A helix-borne tyrosine, offering both an aromatic face and a hydroxyl, stood out at this largely hydrophobic site on a LysR substrate-binding domain-containing protein from Actinomycetes.

Target sequence: MLWLPVAEPDLTVGPTVLTGGRVLAVAADHPLAERGTASPEDLGDNHVVDFGPGVPEYWVTTMVPTRTPLGRRIPRGPAARTFHEILSLVASGQCVHPLGEIAARYNSPPGIVFLPVRDAPTIHYALTWRSTADGPTLRALAQTAADLGAISL

Starting minibinder, 66 residues: SEEIILYLPYLPGFPRFREMVRRLLKRAKEITDAPVIIFAVGGYLFSEEDREEARRFVEEISREIS

Structure prediction before any mutation:
């Protein structure tokens, strides 16, 4: 199950099975932390981590727009290659990092708070399989997932 | 016989998601003899206890549908 949109050439994207909100990881002493919430426009005032080439393209383009809703350019950097490296940079106050709500549900990293992001698009997670395995069996499983309906976080 | 590989987020302690997985695996058993392999996506973000719970969940369902 992968975050939509997916643009991997060897993967077939099936139905959405999970939806969730967005959060912003910030240092615990970050000015935004006192507000308790963030908006997509707040990204214009903060550096967002710059992902390395190992992060899927669809994740980057969905997670980090180049401009705020009002058209302001979103600053990028520093660069990071791993999730631990990202959390370290965020905890030091050097950048902020957008995430899905799942990360906040299962993580309590020291020195970081997760702020819900208001007015952000919902994240969709889809059942996904290798395209070489696409066929009647996987399509039947995909139909079962679709009939069950997506779970909202 | 081909393997069926599903990529799923790891959501320990979330009953609605666990029920969805259970229903998918039961359906798979009805329509194929192929082994079904589940890759838990996001396991890097979870504790060893959470990963162990996910393994027990898969074992439990495998017994239920066998």
């Amino acid at each position: 199950m992968l975050w939509l949109p997916v643009a991997e050439p060897d993967l077939t994207v099936g139905p959405t099975v999970l939806t969730g909100g967005r959060v912003l990881a910030v240092a615990a002493d970050h000015p935004l932390a006192e507000r308790g919430t963030a908006s997509p426009e707040d990204l214009g005032d903060n550096h967002v981590v710059d992902f390395g080439p190992g992060v899927p393209e669809y994740w980057v383009t969905t997670m980090v727009p180049t401009r705020t809703p009002l058209g302001r350019r979103i600053p990028r950097g520093p660069a990071a290659r791993t999730f631990h490296e990202i959390l370290s940079l965020v905890a030091s106050g050097q950048c902020v990092h957008p995430l899905g709500e799942i990360a906040a549900r299962y993580n309590s990293p020291p020195g970081i708070v997760f702020l819900p992001v208001r007015d952000a698009p919902t994240i969709h997670y889809a059942l996904t399989w290798r395209s070489t395995a696409d066929g009647p069996t996987l399509r039947a499983l995909a139909q079962t997932a679709a009939d069950l309906g997506a779970i909202s976080l | 016989s081909e393997e069926i590989i599903l990529y799923l987020p790891y959501l320990p302690g979330f009953p609605r998601f666990r029920e969805m997985v259970r229903r998918l695996l039961k359906r798979a058993k009805e329509i194929t003899d192929a082994p079904v392999i589940i890759f838990a996506v996001g396991g890097y973000l979870f504790s060893e206890e959470d990963r162990e719970e996910a393994r027990r969940f898969v074992e439990e369902i495998s017994r239920e549908i066998s």

All structures were computed, and every change in binding reflects how a prediction model rated that variant's interface, with nothing measured. At the start, the binder's first strand lay against target Leu127 and Leu138, and its first helix against Leu141, Thr144 and Leu148. Its loops reached target Phe83 and that tyrosine, Tyr106. Each mutant was built on and compared with the template, the best design up to that point.

The first mutant had valine in place of Phe46 and was a better predicted binder. Neither side chain kept a steady hold on the target from this loop position, so direct contacts did not explain the gain, although binder Tyr7 newly met target Trp129. The valine was carried forward.

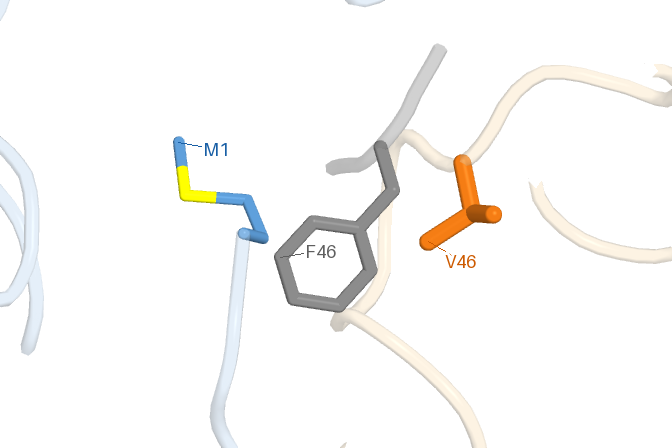
Valine (orange) in place of Phe46 (gray, with the old binder laid onto the new pose), shown with target Met1 (blue). Dashes in these pictures mark polar contacts in a single prediction; the text counts only contacts that most of the models share.

With valine in place of Ile5 and glutamate in place of Gly43, predicted affinity was much higher. On the first strand, Val5 rested against target Arg130, which isoleucine had only grazed. In the loop, Glu43 met target Trp3 and hydrogen-bonded to the backbone of Leu4, where glycine had merely brushed Met1. Glutamate's length and hydrogen-bond acceptors plausibly suited that exposed backbone, but neither edit was tested alone. Both entered the template.

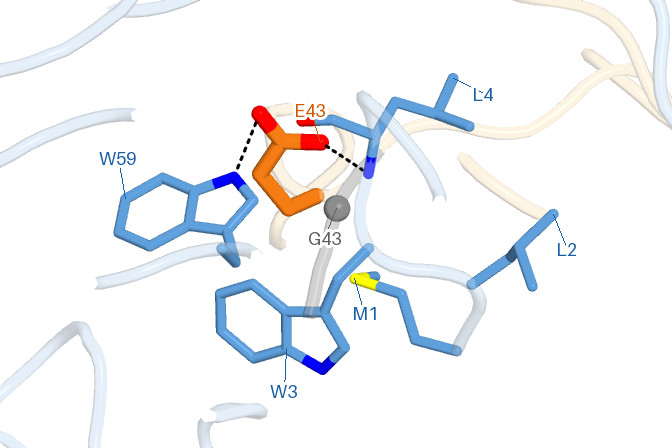
Glutamate in place of Gly43, with target Met1, Leu2, Trp3, Leu4 and Trp59.

Glutamate in place of Asp50, in the second helix, was disfavored by the calculation. Neither acid made a lasting target contact, leaving the cause unclear. Elsewhere, binder Pro9 lost target Leu18 and binder Tyr44 lost target Ile102. Aspartate stayed.

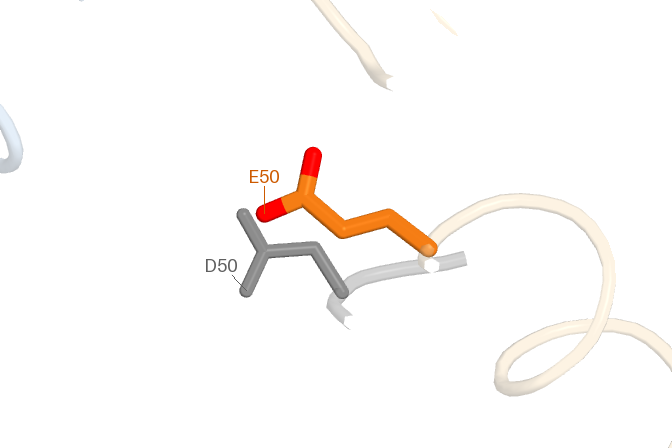
Glutamate in place of Asp50, with no target residue near enough to draw.

The next mutant, with aspartate in place of Val5 and glutamine in place of Tyr7, was predicted to bind far more weakly. Asp5 gave up the contact with target Arg130. Gln7 kept the strand's backbone hydrogen bond to target Thr128 but lost Leu2. The strand probably needed nonpolar packing as well as backbone pairing, though the cost could not be divided between the edits. Both were dropped.

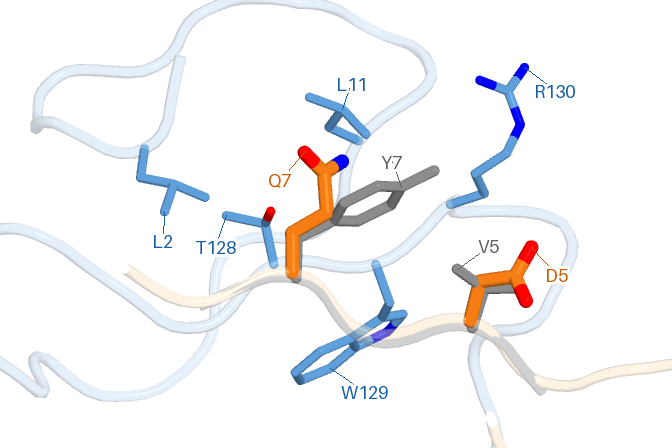
Aspartate in place of Val5 and glutamine in place of Tyr7, with target Leu2, Thr128, Trp129 and Arg130.

Alanine in place of Leu11 was favored by the calculation. In the loop after the first strand, leucine had touched target Leu18 and Ile102, whereas alanine touched only Ile102. However, binder Pro9 now reached Ile102 too, and binder Leu6 gained target Leu138 and Leu141. A smaller side chain may have let the strand settle, outweighing the hydrogen bonds that binder Arg16 lost to the target backbone. This mutant became the template.

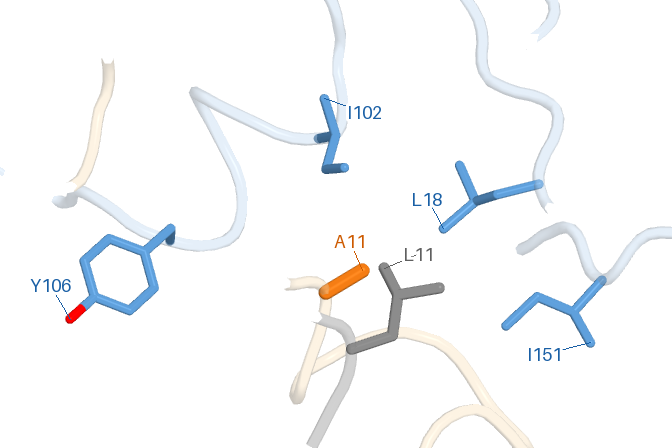
Alanine in place of Leu11, with target Leu18, Ile102, Tyr106 and Ile151.

Serine in place of Gly42, together with phenylalanine in place of Tyr44, gave a poorer predicted binder. Position 42 only skimmed the target either way. In the same loop, Tyr44 had contacted target Leu4, Phe83, Ile102, Ala103 and Tyr106, with its backbone hydrogen-bonded to Asn107. Phenylalanine retained just Phe83 and Ala103 and added Leu99, suggesting that the ring had shifted. Neither edit was kept.

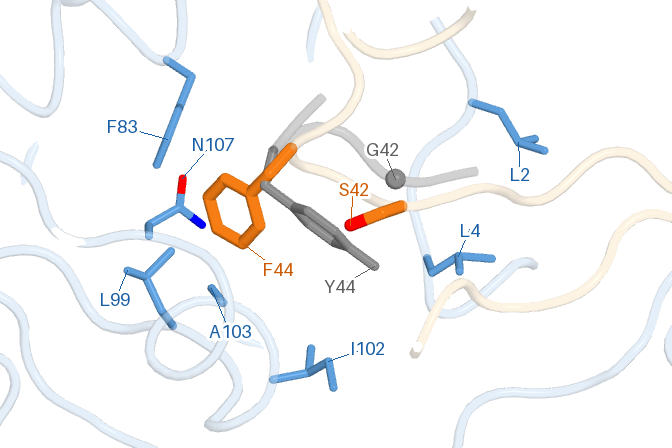
Serine in place of Gly42 and phenylalanine in place of Tyr44, with target Leu4, Phe83, Leu99, Ile102 and Ala103.

For phenylalanine in place of Tyr44 alone, predicted affinity was much lower. The ring kept most of its neighbors, but the contact with target Leu4 and the backbone hydrogen bond to target Asn107 disappeared. Since only a hydroxyl had been removed, that group likely helped to position the ring and its loop. Tyrosine remained.

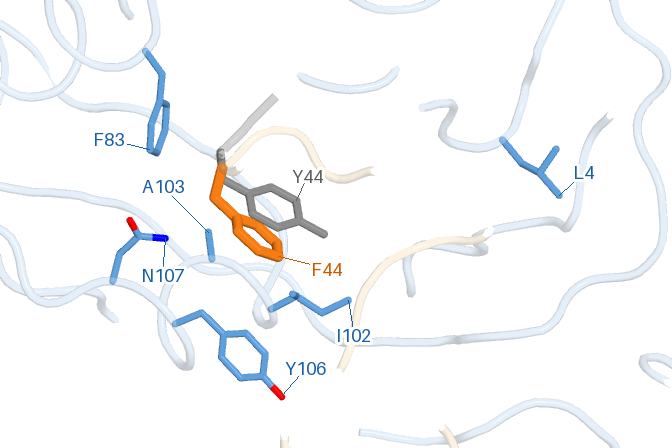
Phenylalanine in place of Tyr44, with target Leu4, Phe83, Ile102, Ala103, Tyr106 and Asn107.

A mutant with alanine in place of Arg16 was predicted to bind more weakly. Alanine sat against target Ile151, which arginine had hardly reached, so the local contact did not account for the result. Binder Pro9 and Ala11 both lost target Ile102, hinting at a wider disturbance of the loop. The template kept arginine.

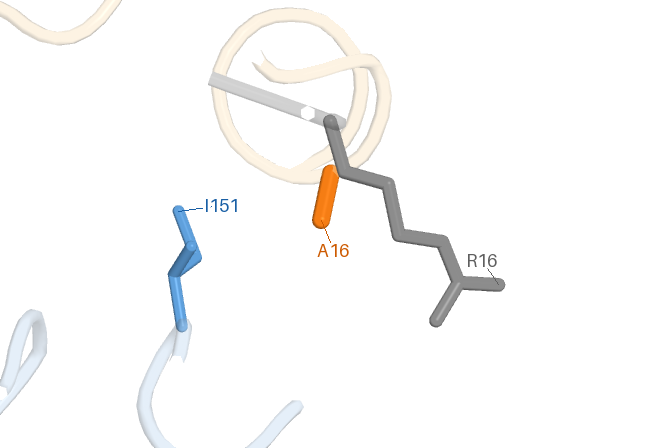
Alanine in place of Arg16, with target Ile151.

Leucine in place of Ile31 left predicted affinity about the same. From the end of the first helix, both isomers contacted target Thr137 and Leu141. Leucine added target Ala140, while binder Leu6 lost Leu141. The spot seemed to accept either aliphatic shape, and the template was unchanged.

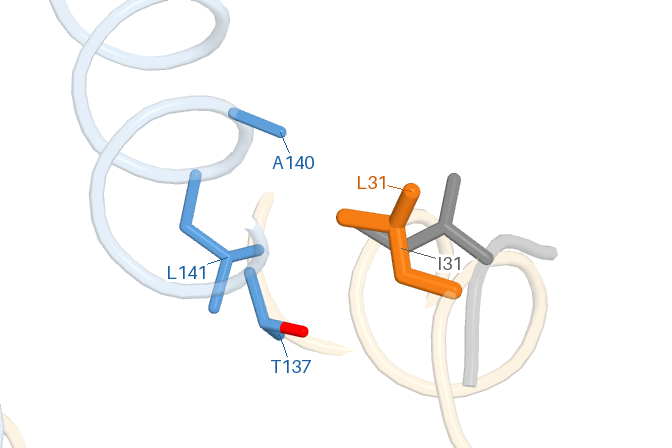
Leucine in place of Ile31, with target Thr137, Ala140 and Leu141.

Proline in place of Leu45 was strongly disfavored by the calculation. Leucine had leaned on target Tyr106, whereas proline touched target Met1 instead. Its short, cyclic side chain probably both uncovered the tyrosine and constrained the loop next to binder Tyr44. Leucine was retained.

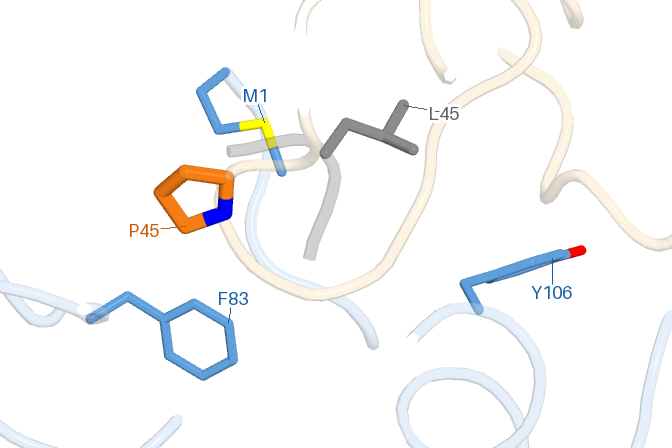
Proline in place of Leu45, with target Met1, Phe83 and Tyr106.

Methionine in place of Tyr44 made a far poorer predicted binder. It reached target Phe83, Leu99, Ala103, Tyr106 and Asn107, but lost Leu4, Ile102 and the backbone hydrogen bond. As with phenylalanine, hydrophobic bulk alone appeared unable to seat the loop as tyrosine did, and the edit was discarded.

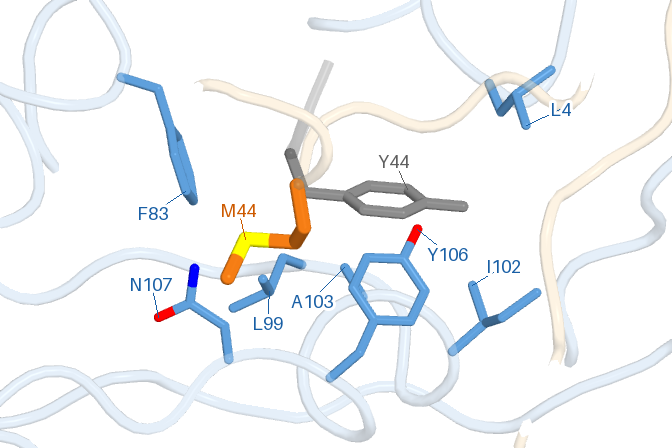
Methionine in place of Tyr44, with target Leu4, Phe83, Leu99, Ile102, Tyr106 and Asn107.

With isoleucine in place of Ala28, the binder was predicted to bind much more weakly. Both residues touched target Leu141 from the first helix, but binder Leu6 lost target Trp129 and Leu141. The larger, branched side chain may have crowded the place where binder helix and strand shared the target surface. Alanine stayed.

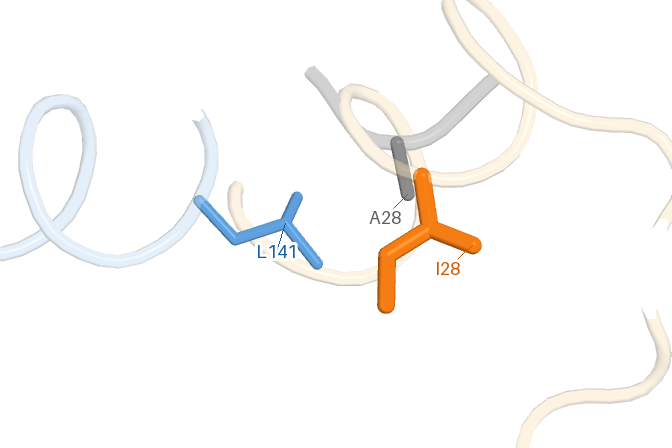
Isoleucine in place of Ala28, with target Leu141.

Combining serine in place of Gly42 with glutamate in place of Asp50 lowered predicted affinity. Serine made the same glancing contacts as glycine. In this template, Asp50 both touched target Tyr106 and hydrogen-bonded to it, and glutamate kept the contact without the bond. The extra methylene may have misplaced the carboxylate, though serine could also have contributed. Neither edit went forward.

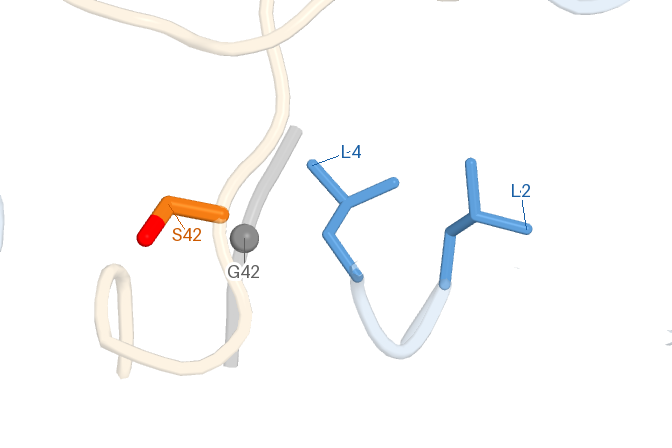
Serine in place of Gly42, with target Leu2 and Leu4.

Isoleucine in place of Phe14 produced a poorer predicted binder. From its loop, the phenyl ring had spanned target Leu18, Ile102, Arg105, Ser152 and Leu153. Isoleucine reached only Leu153, presumably lacking the breadth to bridge this patch, so phenylalanine was kept.

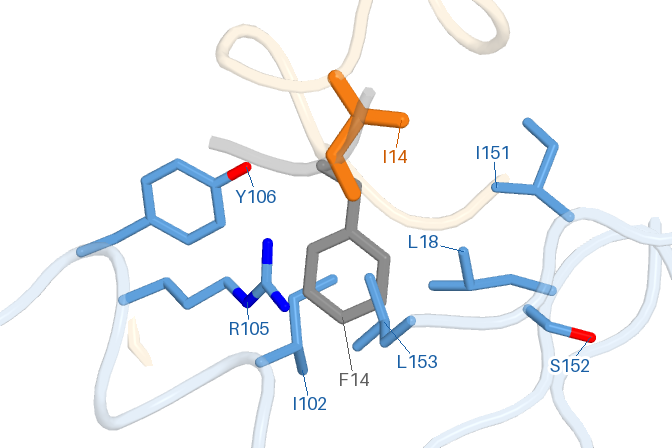
Isoleucine in place of Phe14, with target Leu18, Ile102, Arg105, Ser152 and Leu153.

Tryptophan in place of Tyr7 was heavily disfavored by the calculation. Backbone pairing with target Thr128 survived, but the indole traded packing against target Leu2 and Thr128 for Pro5, Val6, Leu11, Trp129 and Arg130. Binder Leu6, Pro9 and Phe14 each lost a hydrophobic partner, suggesting that the larger ring was accommodated at their expense. The edit was not retained.

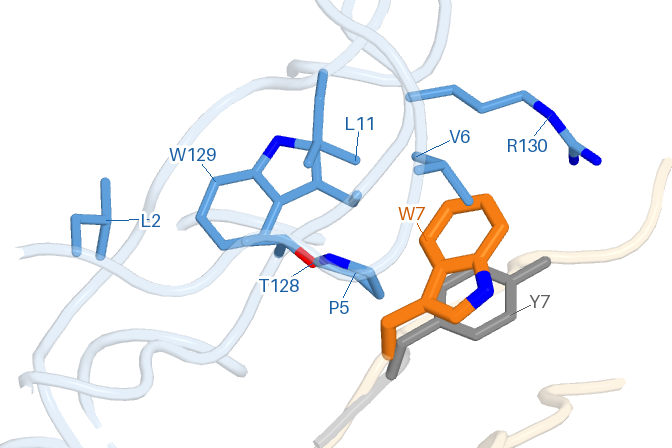
Tryptophan in place of Tyr7, with target Leu2, Pro5, Val6, Leu11, Thr128, Trp129 and Arg130.

For the mutant with phenylalanine in place of Tyr44 and leucine in place of Ser62, predicted affinity was far lower. Position 62, in the second helix, had no persistent target contact in either form. Phe44 lost target Leu4, Ile102, Tyr106 and the backbone hydrogen bond to Asn107. Its effect when tested alone made phenylalanine the likely cause, and both edits were dropped.

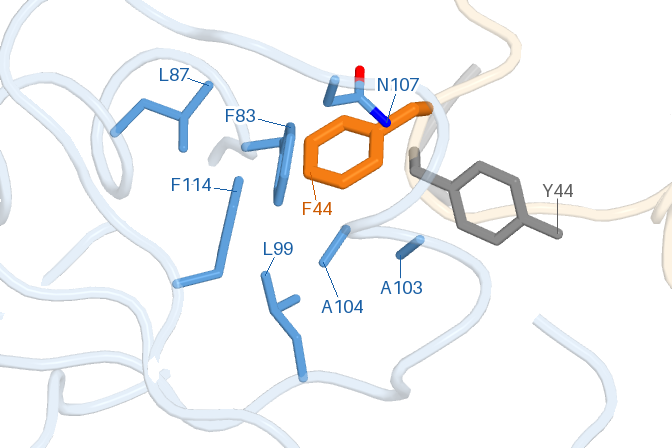
Phenylalanine in place of Tyr44, with target Phe83, Leu99, Ala103 and Asn107.

The best design overall carried valine in place of Ile5, alanine in place of Leu11, glutamate in place of Gly43 and valine in place of Phe46. It was predicted to bind much more tightly than the starting design, with a confidently modelled interface in which Val46 now touched target Phe83.

Final sequence: SEEIVLYLPYAPGFPRFREMVRRLLKRAKEITDAPVIIFAVGEYLVSEEDREEARRFVEEISREIS

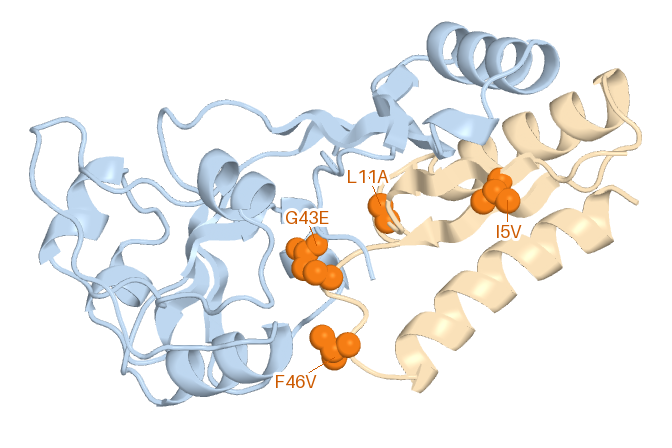
The final complex, with the target pale blue, the binder pale orange and side chains that differ from the start as orange spheres.

The predictions favored a binder strand paired with target Thr128, with Leu6 and Pro9 covering hydrophobic surface, valine at position 5 and tyrosine at position 7. In the following loop they preferred a small residue at 11, a broad aromatic ring at 14 and arginine over alanine at 16. Against target Leu141, the first helix did better with a small side chain at 28 and accepted isoleucine or leucine at 31. Across the site, the favored arrangement had binder Glu43 bonded to the target's N-terminal backbone, Tyr44 among target Leu4, Phe83 and Ile102, and Leu45 and Asp50 against target Tyr106. The calculations weighed most heavily against phenylalanine or methionine at 44, proline at 45, extra bulk at 7 or 28, and the polar pair of aspartate at 5 with glutamine at 7.